Scientist: The target is a DUF5082 domain-containing protein from Streptococcus: MGKKEIAGRIAYYEGQTAVVAGKIAALEAARQTLQGTDTSVEYTLESHETIKATHHLAGTPYLEMTNAEEDIVSQMEKYFQDQKDFFLEEIASKLSHYNLTLDSYSRSLTSLRNSLALAE

The starting minibinder is: RRPRHFNLDDSERVRSWGRQLRGYGRARRARAAAPRRTARSLASAIKEAFDALDVEISERDRRNLEYIISQ

Modelled complex:
């Protein structure tokens, strides 16, 4: 392999290293934004301060409605959290892949730079 | 082993939960939650992540993200 061809491959891998490093930086920024995204669902009973809410909503039917509401809120929050966790796992998988790619490029560059030195 | 796709095509489920919760809230004078606000915030963050990733996403998932964001 000639000196010019070795230098061309070095330039190629150096360029690809910069591209992948940029993708890693973008992924890390995206992870930070997604980690900071709130998945809670706000649900607040207003009527604790009014008499109308208490007397016709009391007893077993009232408790059953409260349980149904809490179950729906829980299901919504779980759904949103599951979607968030799925994408965080996808980002982590891509980061792992790109870091392995960088390691591979680093080894190729070391080998090519040694070959270039021997070629003069 | 987990499936590779994500389940954002359940936007009707989020809408159905919202309708049920508003029904209970009206009966009990609750201030209904804004599940659309939470869904939009999450979908927007996910879209930003995919835009930053330059990662192939199915047309179906992309349409579902845009639909959720537009709500």
């Amino acid at each position: 392999m000639g000196k010019k061809e070795i230098a061309g491959r070095i330039a190629y891998y150096e360029g690809q290293t910069a591209v992948v490093a940029g993708k890693i930086a973008a992924l890390e920024a995206a992870r930070q934004t997604l980690q900071g995204t709130d998945t809670s669902v706000e649900y607040t009973l207003e009527s604790h301060e009014t008499i109308k809410a208490t007397h016709h909503l009391a007893g077993t039917p009232y408790l059953e409605m409260t349980n149904a509401e809490e179950d729906i809120v829980s299901q919504m929050e779980k759904y949103f959290q599951d979607q968030k966790d799925f994408f965080l796992e996808e980002i982590a998988s891509k980061l792992s892949h790109y870091n392995l790619t960088l390691d591979s490029y680093s080894r190729s560059l070391t080998s090519l730079r040694n070959s270039l030195a021997l070629a003069e | 082993r987990r499936p590779r796709h994500f389940n954002l095509d359940d936007s009707e489920r989020v809408r159905s939960w919202g309708r049920q919760l508003r029904g209970y809230g009206r009966a009990r004078r609750a201030r209904a939650a804004a599940p659309r606000r939470t869904a939009r915030s999450l979908a927007s963050a996910i879209k930003e992540a995919f835009d930053a990733l330059d990662v192939e996403i199915s047309e179906r998932d992309r349409r579902n993200l845009e639909y959720i964001i537009s709500q």

Colleague: Every structure and binding outcome here is predicted, not measured.

Scientist: Could R26P/P35A weaken the interaction with the target?

Colleague: Unlikely; it is predicted to strengthen it greatly, and becomes the reference. In the binder's second helix, R26 has no stable partner, whereas proline rests against target H55. Position 35 touches target M76 either way, though alanine may suit the helix better. Neither edit can be credited alone.

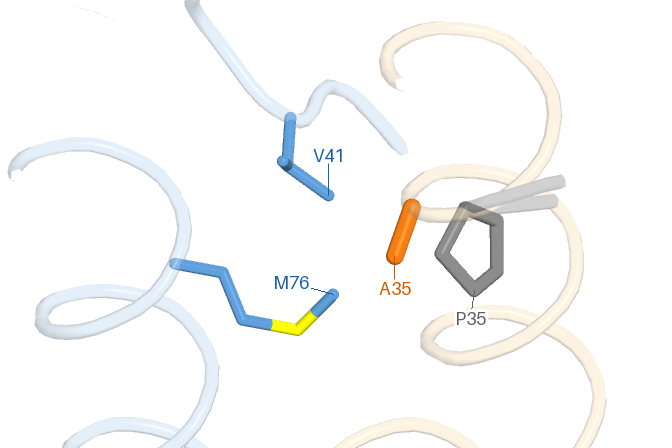
P35A beside target V41 and M76, with the old side chain gray, the new one orange and target residues blue. In every panel, a dashed line is a polar contact in that particular model; the description keeps to bonds found in a majority of the models.

Scientist: What is the impact of W17R/P26R on binding strength?

Colleague: Predicted strength decreases, so the reference stays. Binder W17, in the first helix, covers target I72, Q75, M76 and Y79, while arginine only grazes A68 and I72. Binder R26 also loosens the contact with target H55. Losing the broad aromatic surface plausibly contributes.

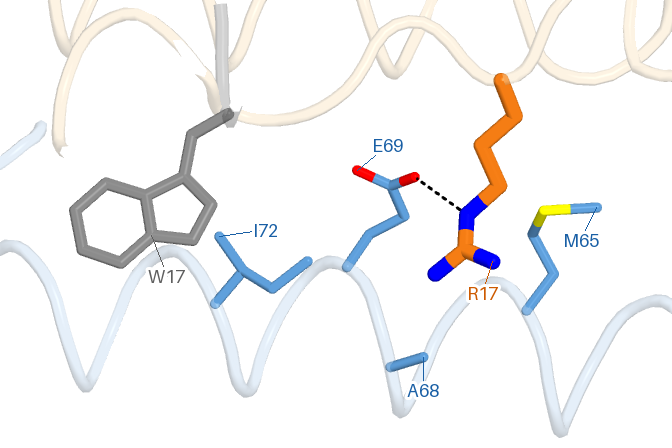
W17R near target M65, A68, E69 and I72, with the old binder laid onto the new pose.

Scientist: Is V14I/D54T expected to enhance or reduce affinity?

Colleague: It is expected to reduce it, and is dropped. Isoleucine in the first helix reaches target Y79 and F80 better than valine, but threonine removes the salt bridge from binder loop residue D54 to target K23. The lost charge pair may outweigh the added packing.

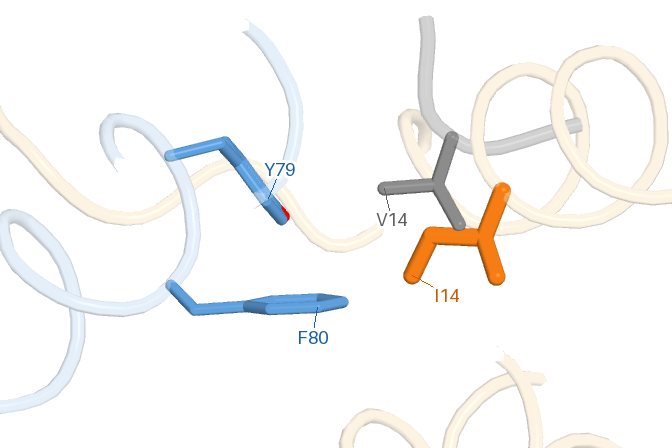
V14I beside target Y79 and F80.

Scientist: Does R28H/L42K represent an improvement in binding?

Colleague: No, a large predicted regression. In the reference's second helix, R28 pairs with target E69, and L42 sits against target T37, F80 and K84. The variant cannot be placed reliably, so its contacts are unknown. Burying a lysine beside target K84 is a plausible cause.

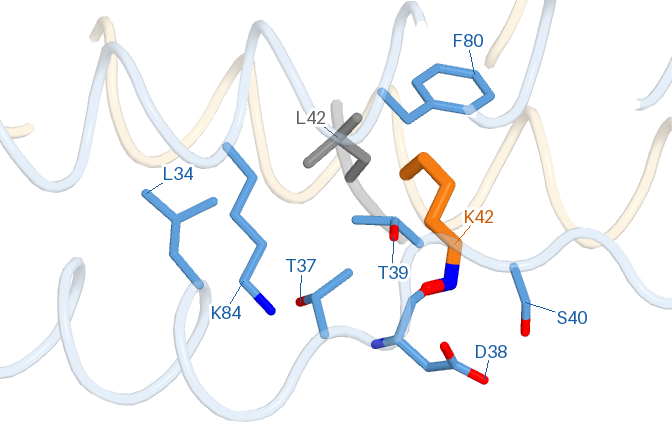
L42K with target L34, T37, F80 and K84.

Scientist: Does V14I/P26N hold the target more tightly?

Colleague: Seemingly not; its modelled grip loosens, and the reference stands. Binder I14 meets target Y79 more fully, but N26 gives up proline's contact with target H55. Losing proline may be the cost, although isoleucine has now appeared in two poorer variants.

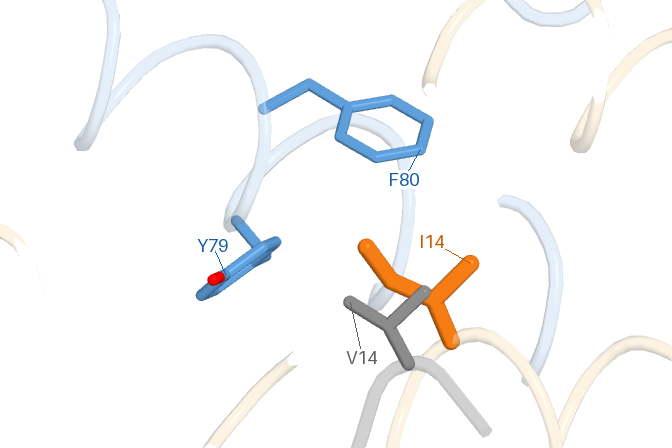
V14I near target Y79 and F80.

Scientist: Could R4W/L53N weaken the interaction?

Colleague: Unlikely; predicted binding stays similar, and neither edit is kept. Binder loop position 4 trades a salt bridge with target E90 for contacts with Q83 and F87. In the second helix, L53 touches target L27, F87, E90, I91 and K94, while asparagine retains only L27. Gains and losses may cancel.

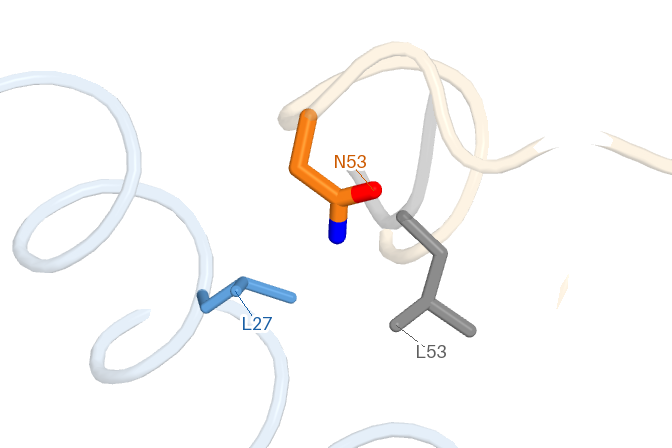
L53N beside target L27, with the old binder laid onto the new pose.

Scientist: How does A35H/L42W affect binding strength?

Colleague: Computed strength decreases, so both are dropped. Binder H35 still touches target M76, but W42 keeps only target F80, losing T37 and K84. Tryptophan may be too bulky for the space leucine fills, though histidine could share the blame.

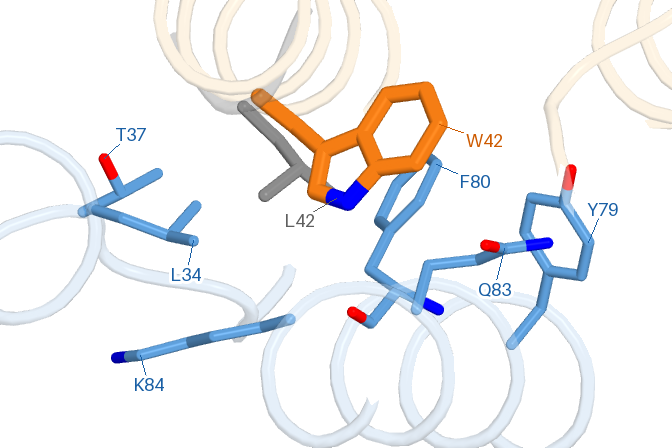
L42W among target T37, F80, Q83 and K84.

Scientist: Is R28G likely to enhance or reduce affinity?

Colleague: It is expected to enhance it, and joins the reference. Glycine gives up the salt bridge to target E69, while binder Y24 settles against that glutamate and binder A30 meets target Y43. Removing the long side chain perhaps lets its neighbours fit better, outweighing the charge pair.

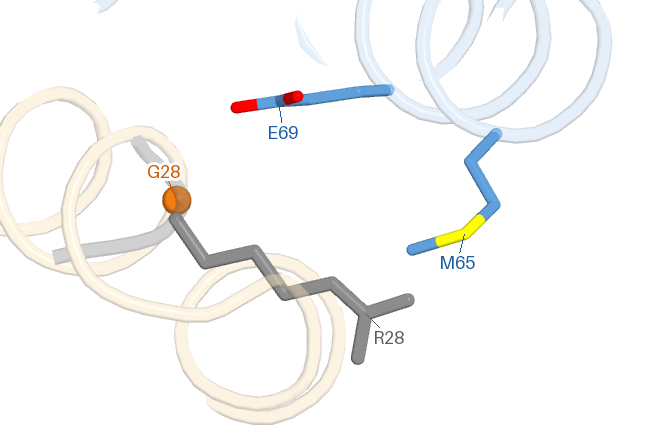
R28G near target M65 and E69.

Scientist: Does G23R/R60E improve binding?

Colleague: No; predicted binding is neither better nor worse, and the reference is unchanged. These positions, in the binder's first and third helices, make no lasting target contact before or after, which probably explains why the charge changes matter little.

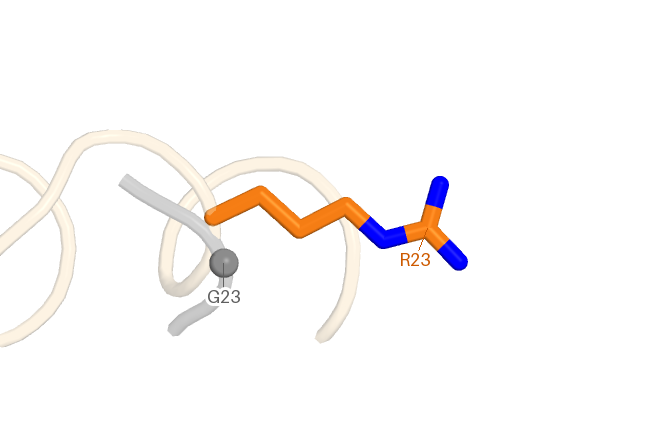
G23R, with no target residue close enough to draw.

Scientist: Does F50L/L53A hold on more tightly?

Colleague: Seemingly not; its modelled grip stays similar, so it is set aside. In the second helix, leucine preserves phenylalanine's contact with target F87. Binder A53 retains only target L27, while binder A49 picks up target I91. Leucine's wider reach at 53 appears dispensable here.

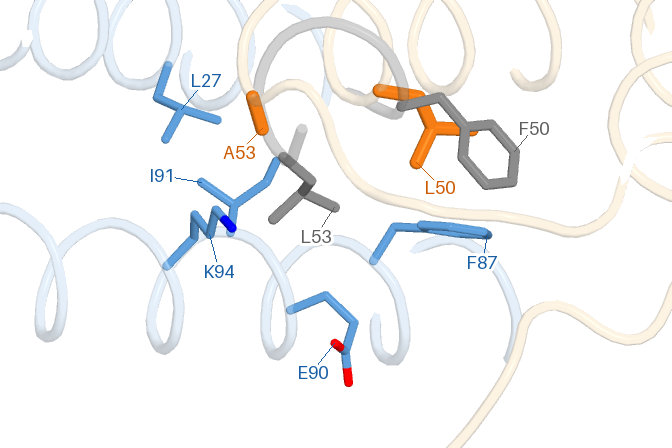
F50L and L53A near target L27, F87, E90, I91 and K94.

Scientist: Could A27S weaken the interaction?

Colleague: Unlikely; it is predicted to stay similar, and alanine remains. This second-helix alanine only brushes target Y43 and E69, whereas serine hydrogen-bonds to E69. That bond may merely repay the cost of taking both groups out of water.

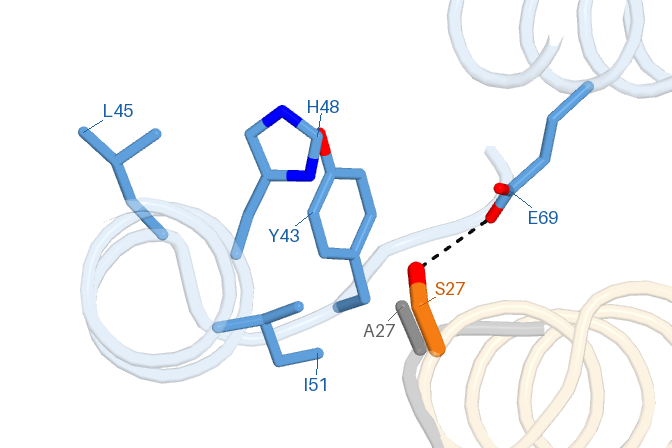
A27S near target Y43, L45 and E69.

Scientist: What does D9L/T38I do to binding strength?

Colleague: Predicted strength increases, making this the reference. Binder loop residue D9 has no regular partner, but leucine lies against target Y79, F80 and Q83, and its backbone hydrogen-bonds to Q83. That aromatic patch plausibly prefers a nonpolar neighbour. In the second helix, I38 exchanges threonine's hydrogen bond to the target S40 backbone for packing against V41 and T44.

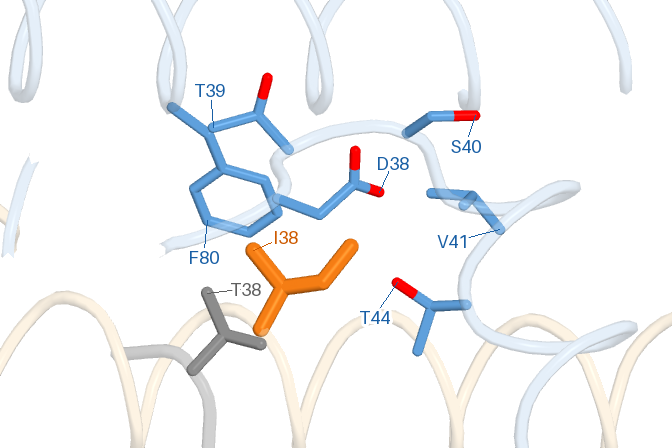
T38I among target T39, S40, V41, T44 and F80.

Scientist: Is F6W/A45L expected to be affinity-enhancing or affinity-reducing?

Colleague: It is expected to be reducing, and is not kept. Binder loop position 6 retains target F86 and F87 but swaps Q83 for E90. Binder L45, in the second helix, touches target T33 and L34 just as alanine does. Binder L8 loses its backbone hydrogen bond to target Y79. Extra bulk may shift the fit, but neither edit is isolated.

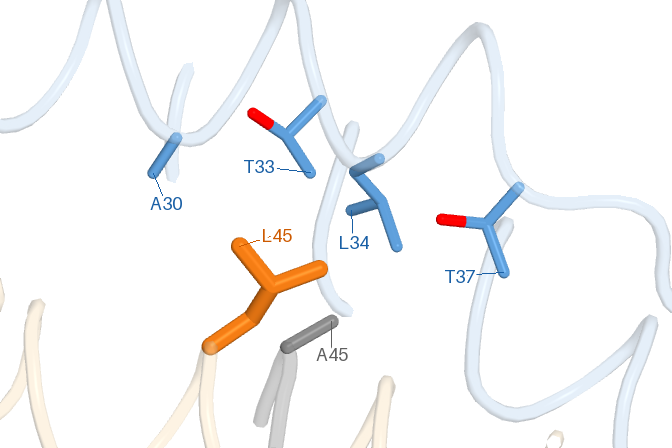
A45L beside target A30, T33, L34 and T37.

Scientist: Is W17F/A30S an improvement in binding?

Colleague: No; computed binding is about equal, so the reference holds. Binder F17 keeps target Q75, M76 and Y79, losing I72, which suggests a smaller aromatic ring suffices. In the second helix, binder A30 contacts target L45, H55 and L57, while serine only skims L45 and I51, at no evident net cost.

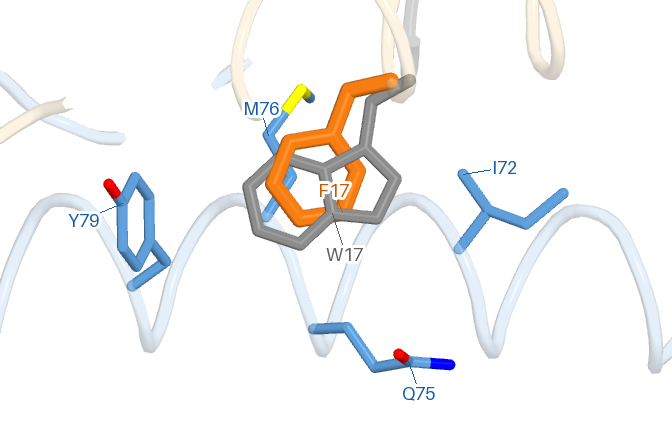
W17F against target I72, Q75, M76 and Y79.

Scientist: Does A30L/L53Y grip the target more tightly?

Colleague: Seemingly not; its predicted grip loosens, and it is dropped. Binder L30 trades target H55 for I51. Binder Y53 keeps target L27 and K94 but loses E90 and I91, and binder L9 comes away from target Y79. Since smaller residues are tolerated at both edited positions, crowding is a reasonable guess.

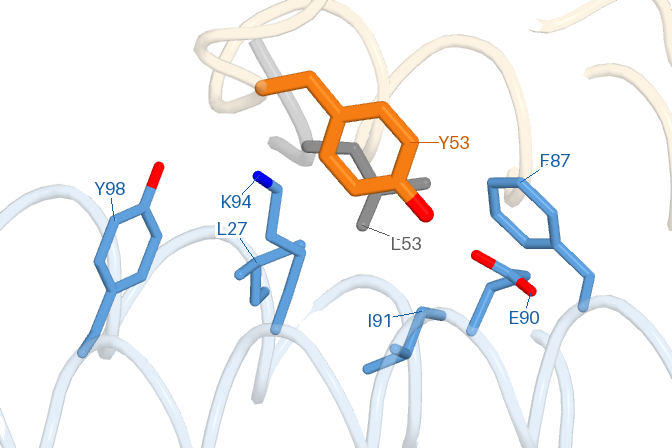
L53Y near target L27, E90, I91 and K94.

Scientist: Could I38T weaken the interaction?

Colleague: Unlikely; modelled binding stays similar, and isoleucine remains. Threonine regains the hydrogen bond to the target S40 backbone and gives up V41 and T44. Because binder L9 is still present, this suggests D9L supplies most of the earlier pair's gain.

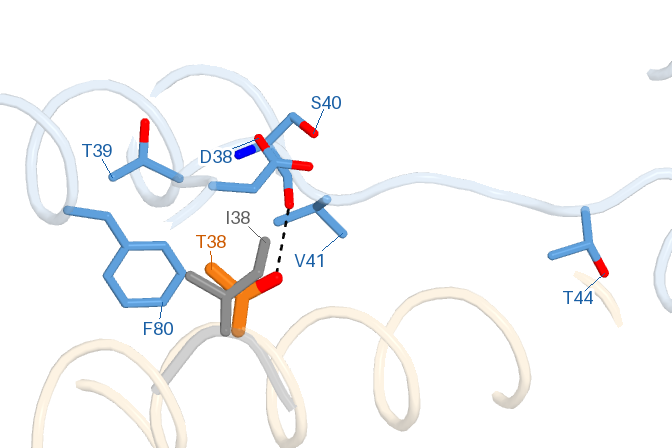
I38T among target T39, S40, V41, T44 and F80.

Scientist: Which design is best overall?

Colleague: The one carrying D9L/R26P/R28G/P35A/T38I, predicted to bind far better than the start: RRPRHFNLLDSERVRSWGRQLRGYGPAGRARAAAARRIARSLASAIKEAFDALDVEISERDRRNLEYIISQ

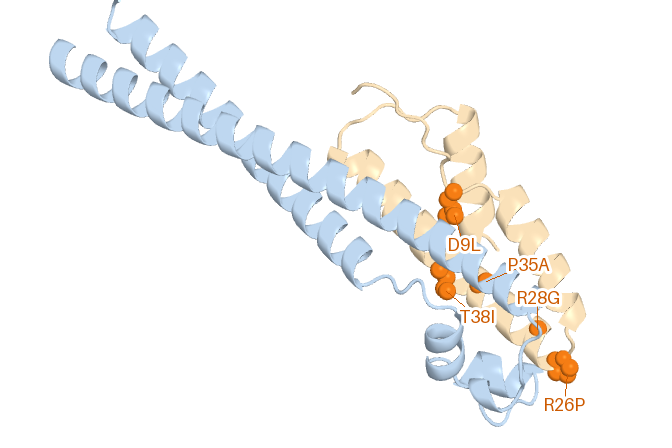
The final complex, with the target pale blue, the binder pale orange and side chains that differ from the start as orange spheres.

Scientist: What does this target want from a binder?

Colleague: The predictions favor nonpolar side chains along its aromatic surface: binder L9 against target Y79 and F80, binder L42 against target F80, and binder F6, I46 and F50 against target F87. They also favor an aromatic residue at binder 17, over target M76 and Y79.

In the binder's second helix, they favor P26 together with A35, and glycine over arginine at 28, while 38 accepts threonine or isoleucine. Binder D54 seems worth keeping opposite target K23.

The warnings come from paired edits, so they are less certain. The predictions disfavor arginine at binder 17, lysine or tryptophan at 42, and added bulk at 6, 30, 45 and 53.